# A minibinder against the dehydratase FabZ

The binder covered a surface of strands, short helical stretches and adjoining loops on FabZ, the 3-hydroxyacyl-[acyl-carrier-protein] dehydratase of *Anaeromyxobacter dehalogenans*. This surface offered hydrophobic patches, charged side chains and a strand edge open to backbone pairing.

Target sequence: MSESAERKSILDVVGIQKLLPHRPPFLLVDRVVEFEAHRRLVALKGVTMNEPFFQGHFPAQPVMPGVLILEALAQAAALLATMSLQPDEVKDKITYLMGIDGARFRRPVVPGDRLELEVEVTKQKGAVWKQTGVARVDGQVVAEAEFMAMLADRER

Starting minibinder, 67 residues: GLTLLEAFRNSKDPNLAALGRVDWSDPEAVREALRRLPASENGAIGDDELRIRFDPDGRVSVEVTRN

Predicted structure:
């Protein structure tokens, strides 16, 4: 399935919406471009001036809030977990975020940036998944964190 | 499934709860809610480390470890 254009979309936003319950304006992953089940995923998010959070953060100097970069990474982590499992394993389940550790912000993220959201599995035991996440712009780390989540029934 | 914002709505920390309920079409409300979060205001660029915990009763805690 290789073509001359590198990093073609493995899953577009229509496919992502079938796997995640998030919707505009806080579905923060546009496409998946790399995926290795139970190991690693890379997703992309275009950061534009029309994001609703730029209205208040800050009108004279747009900077993506750090908590929303963490949210984008958490959504990529949920995709890695969900895409790694068979449909019958994830039926009626969603990922519940349990914690974020070691979150650090290295560079500001601004309109025009293309976030690369890389997540890797570090540990999985039962329904609990631990993953590292690194966000990059132009190959430079802008944020990083470790995530712990649980895949559980939607109606608890 | 849950977004950070949805989890924050039920937080007993009033600053996190306010962020989870902000009207994103209101620039003043957005600015004020984000101003209250030390890590989110500029992303806490540097060596500081942020930890966020979500417990089952809706409590959310944020810790900053300075390096």
């Amino acid at each position: 399935m290789s073509e001359s254009a590198e990093r073609k979309s493995i899953l577009d936003v229509v496919g992502i919406q079938k796997l995640l319950p998030h919707r505009p304006p806080f579905l923060l992953v546009d496409r998946v471009v790399e995926f290795e089940a139970h190991r690693r995923l890379v997703a992309l998010k275009g950061v534009t001036m029309n994001e609703p959070f730029f209205q208040g953060h800050f009108p004279a100097q747009p900077v993506m809030p750090g908590v929303l970069i963490l949210e984008a990474l958490a959504q990529a982590a949920a995709l890695l977990a969900t895409m790694s499992l068979q449909p019958d394993e994830v039926k009626d389940k969603i990922t519940y975020l349990m914690g974020i550790d070691g979150a650090r912000f290295r560079r500001p993220v601004v309109p025009g940036d293309r976030l690369e959201l890389e997540v890797e599995v570090t540990k999985q035991k039962g329904a609990v998944w631990k993953q590292t996440g690194v966000a990059r712009v132009d190959g430079q780390v802008v944020a990083e964190a470790e995530f712990m989540a649980m895949l559980a029934d939607r109606e608890r | 499934g849950l977004t950070l914002l949805e989890a924050f709505r039920n937080s007993k920390d009033p600053n996190l709860a306010a962020l989870g309920r902000v009207d994103w079409s209101d620039p003043e409300a957005v600015r004020e809610a984000l101003r209250r979060l030390p890590a989110s205001e500029n992303g806490a660029i540097g060596d500081d480390e942020l930890r966020i915990r979500f417990d089952p009763d809706g409590r959310v805690s944020v810790e900053v470890t300075r390096n």

All structures were predicted, and every effect came from comparing modelled interfaces, not from measurement. Each mutant was made from the incumbent, the best design so far, and judged against it. All mutations were in the binder.

## The paired strand and nearby packing

Asp48Val replaced an aspartate in the binder's first strand that only grazed target Ala103 and Arg104. It was predicted to destabilize the complex and was dropped. The mutant could not be placed reliably on the target, which the aspartate's faint contacts did not explain.

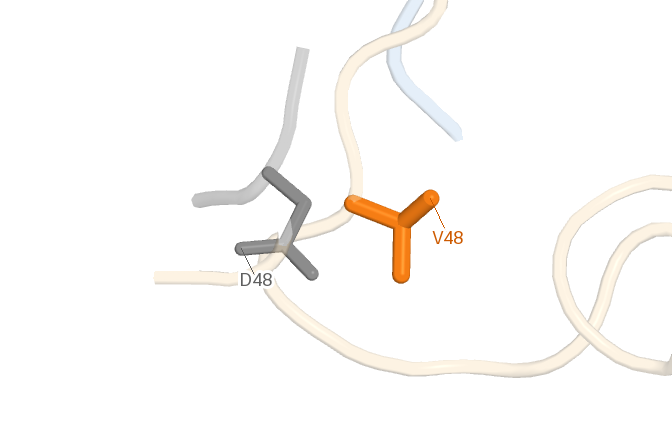
Asp48Val, with the old side chain gray and the new one orange; target residues, blue in other close-ups, are too distant to be drawn. In every panel, a dashed line is a polar contact in that particular model; some don't hold up in repeat predictions, and the text doesn't count them.

On the same strand, Arg51Ile removed an arginine that formed a salt bridge with target Asp101. The prediction was a less stable complex, so the starting design stayed. No dependable binding arrangement emerged, perhaps because charge pairing had helped align the strand.

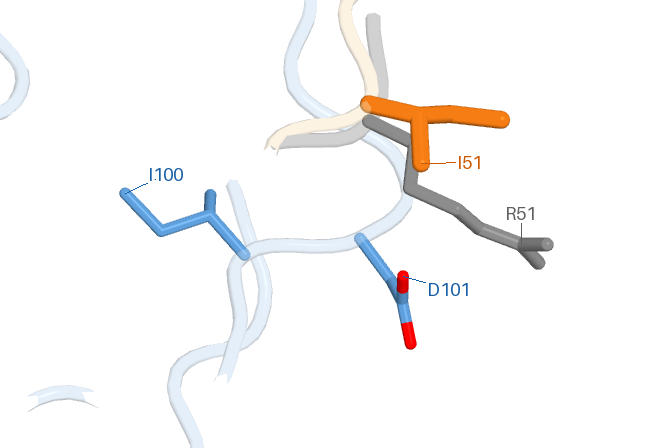
Arg51Ile beside target Ile100 and Asp101.

Leu19Met and Ile52Phe were tried together. Leu19, in the second helix, brushed target Val67, while strand residue Ile52 lay against target Ile100 and hydrogen-bonded to its backbone. Predicted stability was essentially unchanged, and neither was kept. Met19 had no persistent contact, whereas Phe52 preserved the Ile100 interactions and also reached target Leu70. There seemed to be room for a ring, without net benefit in this pair.

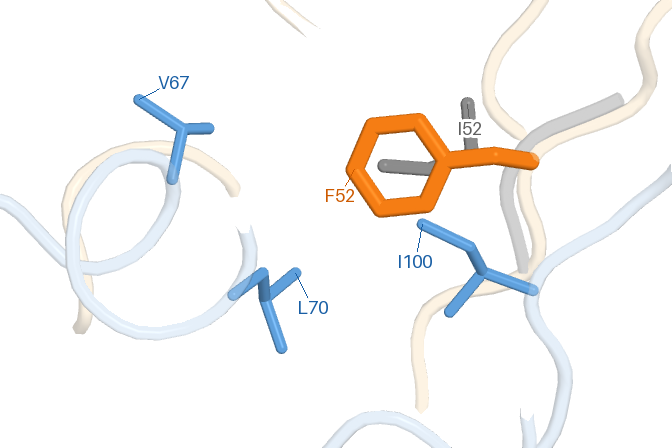
Ile52Phe with target Val67, Leu70 and Ile100.

Thr3Ser took a methyl group from an N-terminal loop residue resting against target His22 and Glu71. The modelled complex was about as stable as before, and threonine stayed. Serine only skimmed those residues, suggesting that this packing contributed little in the starting design.

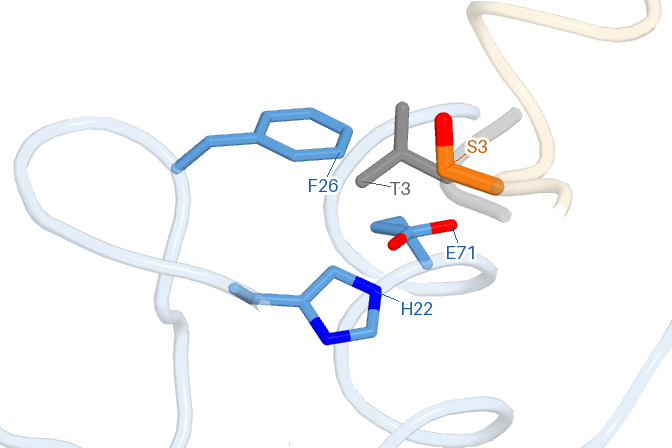
Thr3Ser near target His22, Phe26 and Glu71.

Leu37Tyr and Ala39Met altered the loop after the third helix, where Leu37 lightly touched target Val67 and Ala39 had no regular partner. The pair was predicted to be neutral and was set aside. Tyr37 made no lasting contact. Met39 settled against target Val67 and Phe105, but binder Leu4 lost its packing with target Glu71, so gains and losses may have cancelled.

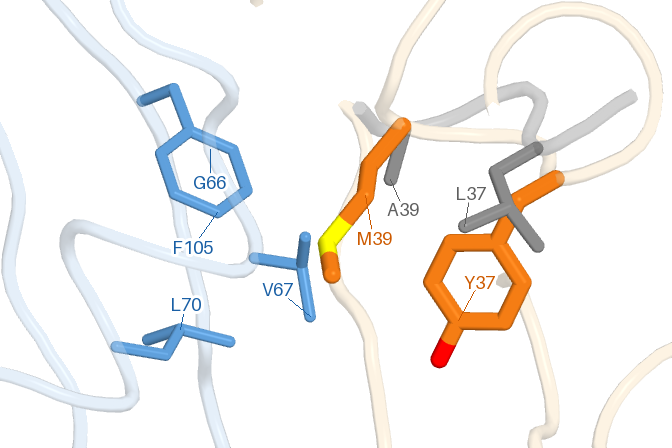
Ala39Met and Leu37Tyr with target Gly66, Val67, Leu70 and Phe105.

## The central loops and the strand's charged face

Arg31Asn changed a third-helix residue lying against target Gly56, and the accompanying Asn42Leu changed a loop residue with no consistent target contact. Together they were predicted to stabilize the complex greatly, and this mutant became the incumbent.

Asn31 still met Gly56, while Leu42 formed backbone hydrogen bonds with target Gly66 and Val67. Binder Asp47 gained a backbone hydrogen bond to target Arg104. Meanwhile, binder Thr3 lost its packing with target His22, Arg53 its salt bridge to target Asp101, and Phe54 its backbone bond to target Met98. Leucine may have favored a loop shape suited to backbone pairing, but neither mutation was tested alone.

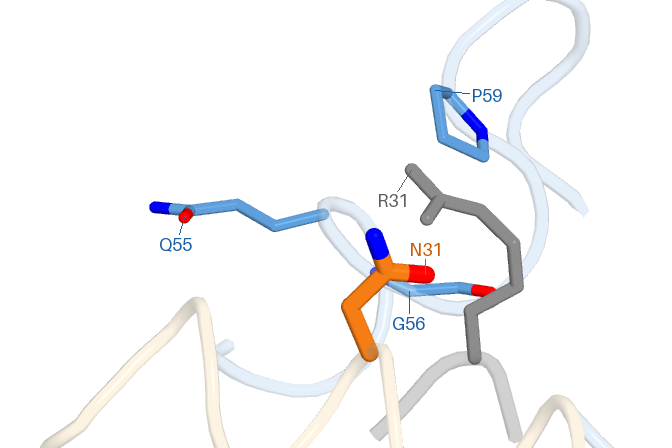
Arg31Asn near target Gln55, Gly56 and Pro59.

Glu49His replaced a strand glutamate that contacted target Gly102 and formed a salt bridge with target Arg104. Strong destabilization was predicted, and the mutant was discarded. It had no reliable docked position, plausibly because a mostly neutral histidine could not complement the arginine's charge.

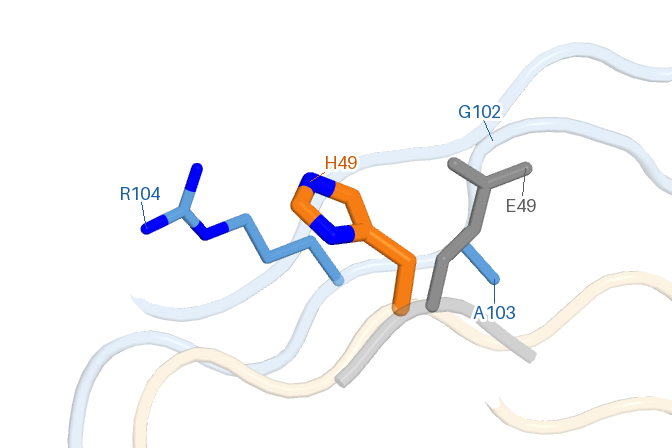
Glu49His facing target Gly102, Ala103 and Arg104.

Glu49Phe replaced the same salt-bridging glutamate, alongside Asn67Asp at the binder's C-terminus, which had grazed target Arg104. This pair was also predicted to destabilize the complex severely and was rejected. Placement was again uncertain. Both Glu49 mutants were consistent with a need for negative charge there, although the effect of Asn67Asp could not be separated.

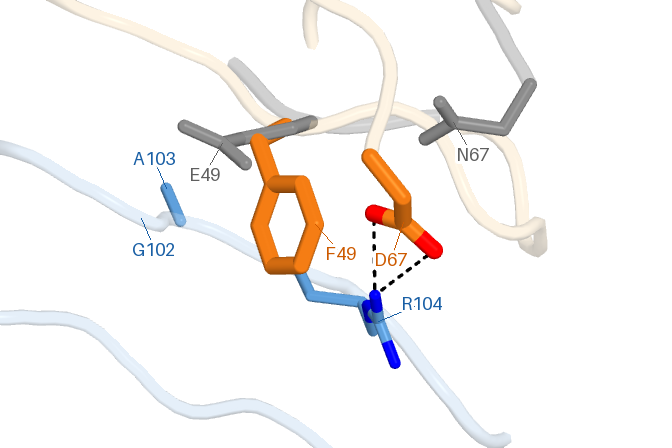
Glu49Phe and Asn67Asp with target Gly102, Ala103 and Arg104.

Trp24Phe shrank a loop aromatic that sat against target Phe26, Pro52, Phe53 and Leu68. It was predicted to stabilize the complex and was carried forward. Phe24 kept Phe26 and Leu68, exchanging the other partners for target Pro25. Elsewhere, binder Thr3 regained target His22, and binder Leu50 stopped packing against target Ala103. The smaller ring probably fitted this hydrophobic patch more comfortably.

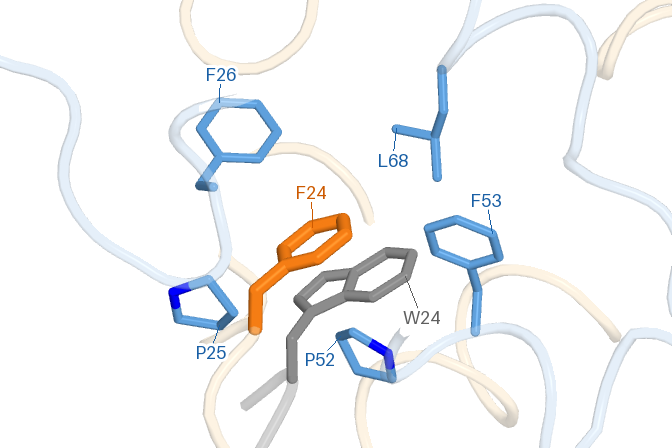
Trp24Phe among target Pro25, Phe26, Pro52, Phe53 and Leu68.

Ile45Leu and Asp47Asn modified the loop entering the first strand. Ile45 had spanned target Phe105, Arg106, Arg107 and Pro108, while Asp47 by now only brushed target Arg104. Predicted stability fell sharply, and the incumbent stood. Leu45 retained only Phe105, and Asn47 remained marginal. Isoleucine's branching may have suited this surface better, though the lost charge could also have mattered.

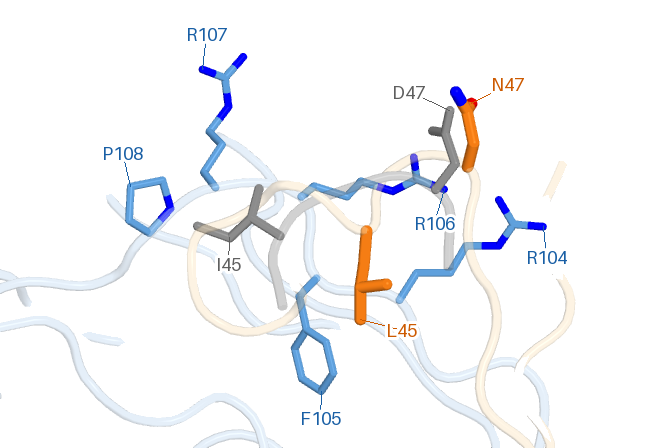
Ile45Leu and Asp47Asn along target Arg104, Phe105, Arg106, Arg107 and Pro108.

## The N-terminal segment, long loop and strands

Leu4Phe was combined with Arg51Lys. In the first helix, Leu4 nestled among target Val67, Leu70, Leu97 and Ile100, with a backbone hydrogen bond to target Glu71. Arg51 packed and paired charges with target Asp101. The mutant was predicted to destabilize the complex markedly and was not kept.

Phe4 retained the hydrophobic neighbors but touched Glu71 without the hydrogen bond, and Lys51 scarcely reached Ile100 and Asp101. Binder Thr3 lost packing with Glu71, and binder Leu42 its backbone bond to Val67. New salt bridges, from binder Asp47 to target Arg106 and binder Arg53 to Asp101, did not compensate. Crowding by the ring, lysine's shorter reach, or both could have been responsible.

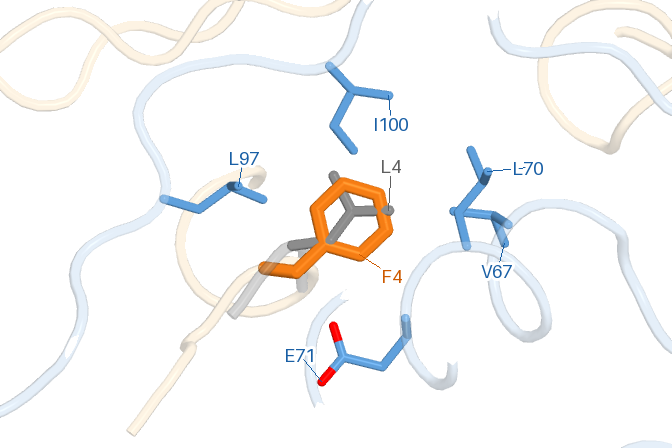
Leu4Phe among target Val67, Leu70, Glu71, Leu97 and Ile100.

Ala7Arg and Glu41Leu changed a first-helix alanine with no settled contact and a loop glutamate that skimmed target Val67. The prediction was a more stable complex, making this the incumbent. Arg7 lay against target Leu97 and hydrogen-bonded to its backbone, while Leu41 took over backbone pairing with Val67 from binder Leu42.

Binder Leu2 also gained a backbone bond to Leu97, Thr3 shifted its packing from target Glu71 to Ala74 and Gln75, and binder Phe54 lost contact with target Gly99. A better-anchored N-terminus and a reseated loop were both plausible causes.

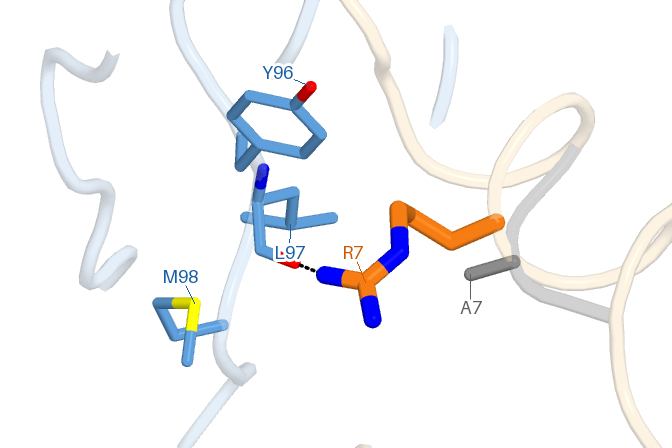
Ala7Arg beside target Tyr96, Leu97 and Met98.

Leu2Phe came with Arg66Pro. Leu2 rested on target Ile94 and Tyr96 and paired with the backbone of target Thr95 and Leu97, whereas Arg66, in the second strand, had no sustained target contact. Modelled stability hardly moved, and neither was adopted. Phe2 reproduced leucine's contacts and Pro66 stayed uninvolved, which probably explained the tie.

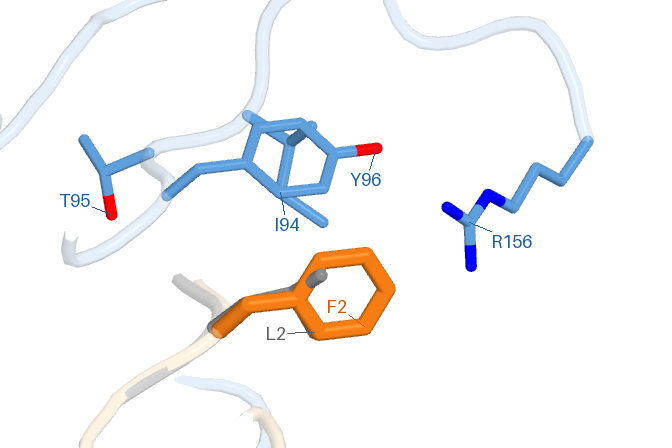
Leu2Phe with target Ile94, Thr95, Tyr96 and Arg156.

Leu2Phe was then paired with Leu50Ile, at a strand position backbone-bonded to target Gly102 and Ala103. This too was predicted to be neutral, leaving the incumbent in place. Both positions kept their interactions, and Ile50 additionally met target Phe105. Backbone pairing may have mattered more here than the exact hydrophobic side chain.

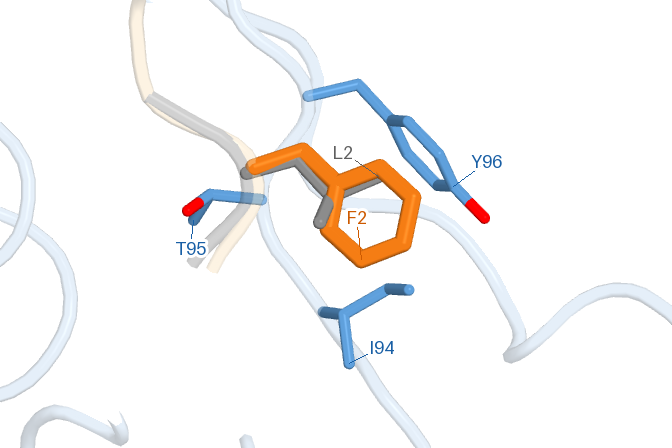
Leu2Phe against target Ile94, Thr95 and Tyr96.

Leu41Ala and Asp48Ala shortened the loop residue backbone-bonded to target Val67 and the strand residue grazing target Ala103 and Arg104. A large predicted destabilization ruled the pair out. No trustworthy arrangement remained to inspect. The result echoed Asp48Val, hinting that the aspartate supported the binder's local shape, but losing leucine might also have contributed.

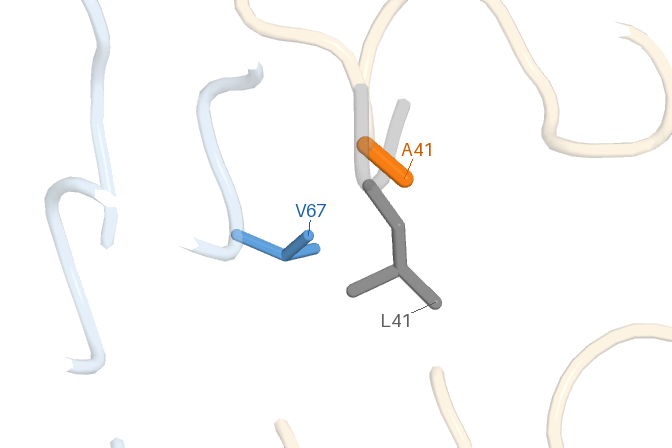
Leu41Ala next to target Val67.

Arg7Ala and Leu42Asn restored starting residues. Arg7 had gripped target Leu97, while Leu42 leaned on target His57 and bonded to the backbone of target Gly66. The reversions were predicted to destabilize the complex strongly and were dropped.

Ala7 lost hold of the target, whereas Asn42 kept the Gly66 bond and hydrogen-bonded to His57. Binder Leu2 lost its packing with target Tyr96 and its bond to Leu97, and binder Leu4 its packing with target Glu71, although Phe54 regained target Gly99. A loosened N-terminal segment was a likely contributor, but the two effects were not separated.

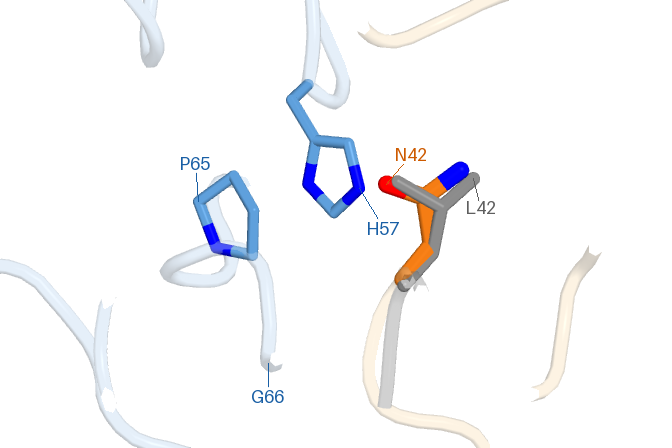
Leu42Asn with target His57, Pro65 and Gly66.

## The whole interface

The best design carried Ala7Arg, Trp24Phe, Arg31Asn, Glu41Leu and Asn42Leu. Its interface was modelled with confidence, and its complex was predicted to be far more stable than the starting one.

Final sequence: GLTLLERFRNSKDPNLAALGRVDFSDPEAVNEALRRLPASLLGAIGDDELRIRFDPDGRVSVEVTRN

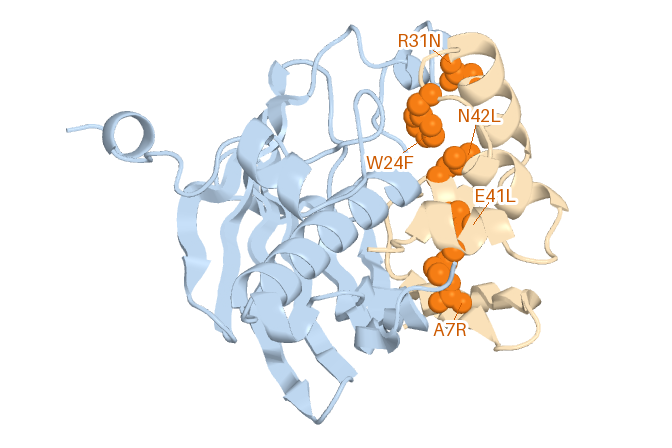
The final complex, with the target pale blue, the binder pale orange and side chains that differ from the start as orange spheres.

The predictions favored a binder that paired backbones with FabZ: position 2 with target Thr95 and Leu97, positions 41 and 42 with target Val67 and Gly66, and positions 50, 52 and 54 along the target strand from Met98 to Ala103.

Around that framework, they favored hydrophobic binder residues: leucine at 4, phenylalanine over tryptophan at 24, and isoleucine at 45. Glu49 and Arg51 supplied charges complementary to target Arg104 and Asp101, although binder Arg53 held the Asp101 salt bridge in the final model. Arg7 with Leu41, and Asn31 with Leu42, were favored as pairs.

Larger hydrophobic side chains at binder positions 2, 39 and 52 brought no predicted gain in the combinations tried. The predictions argued against replacing Asp48, Glu49 or Arg51 and, less certainly because the mutations were paired, against an aromatic ring at 4 or leucine at 45.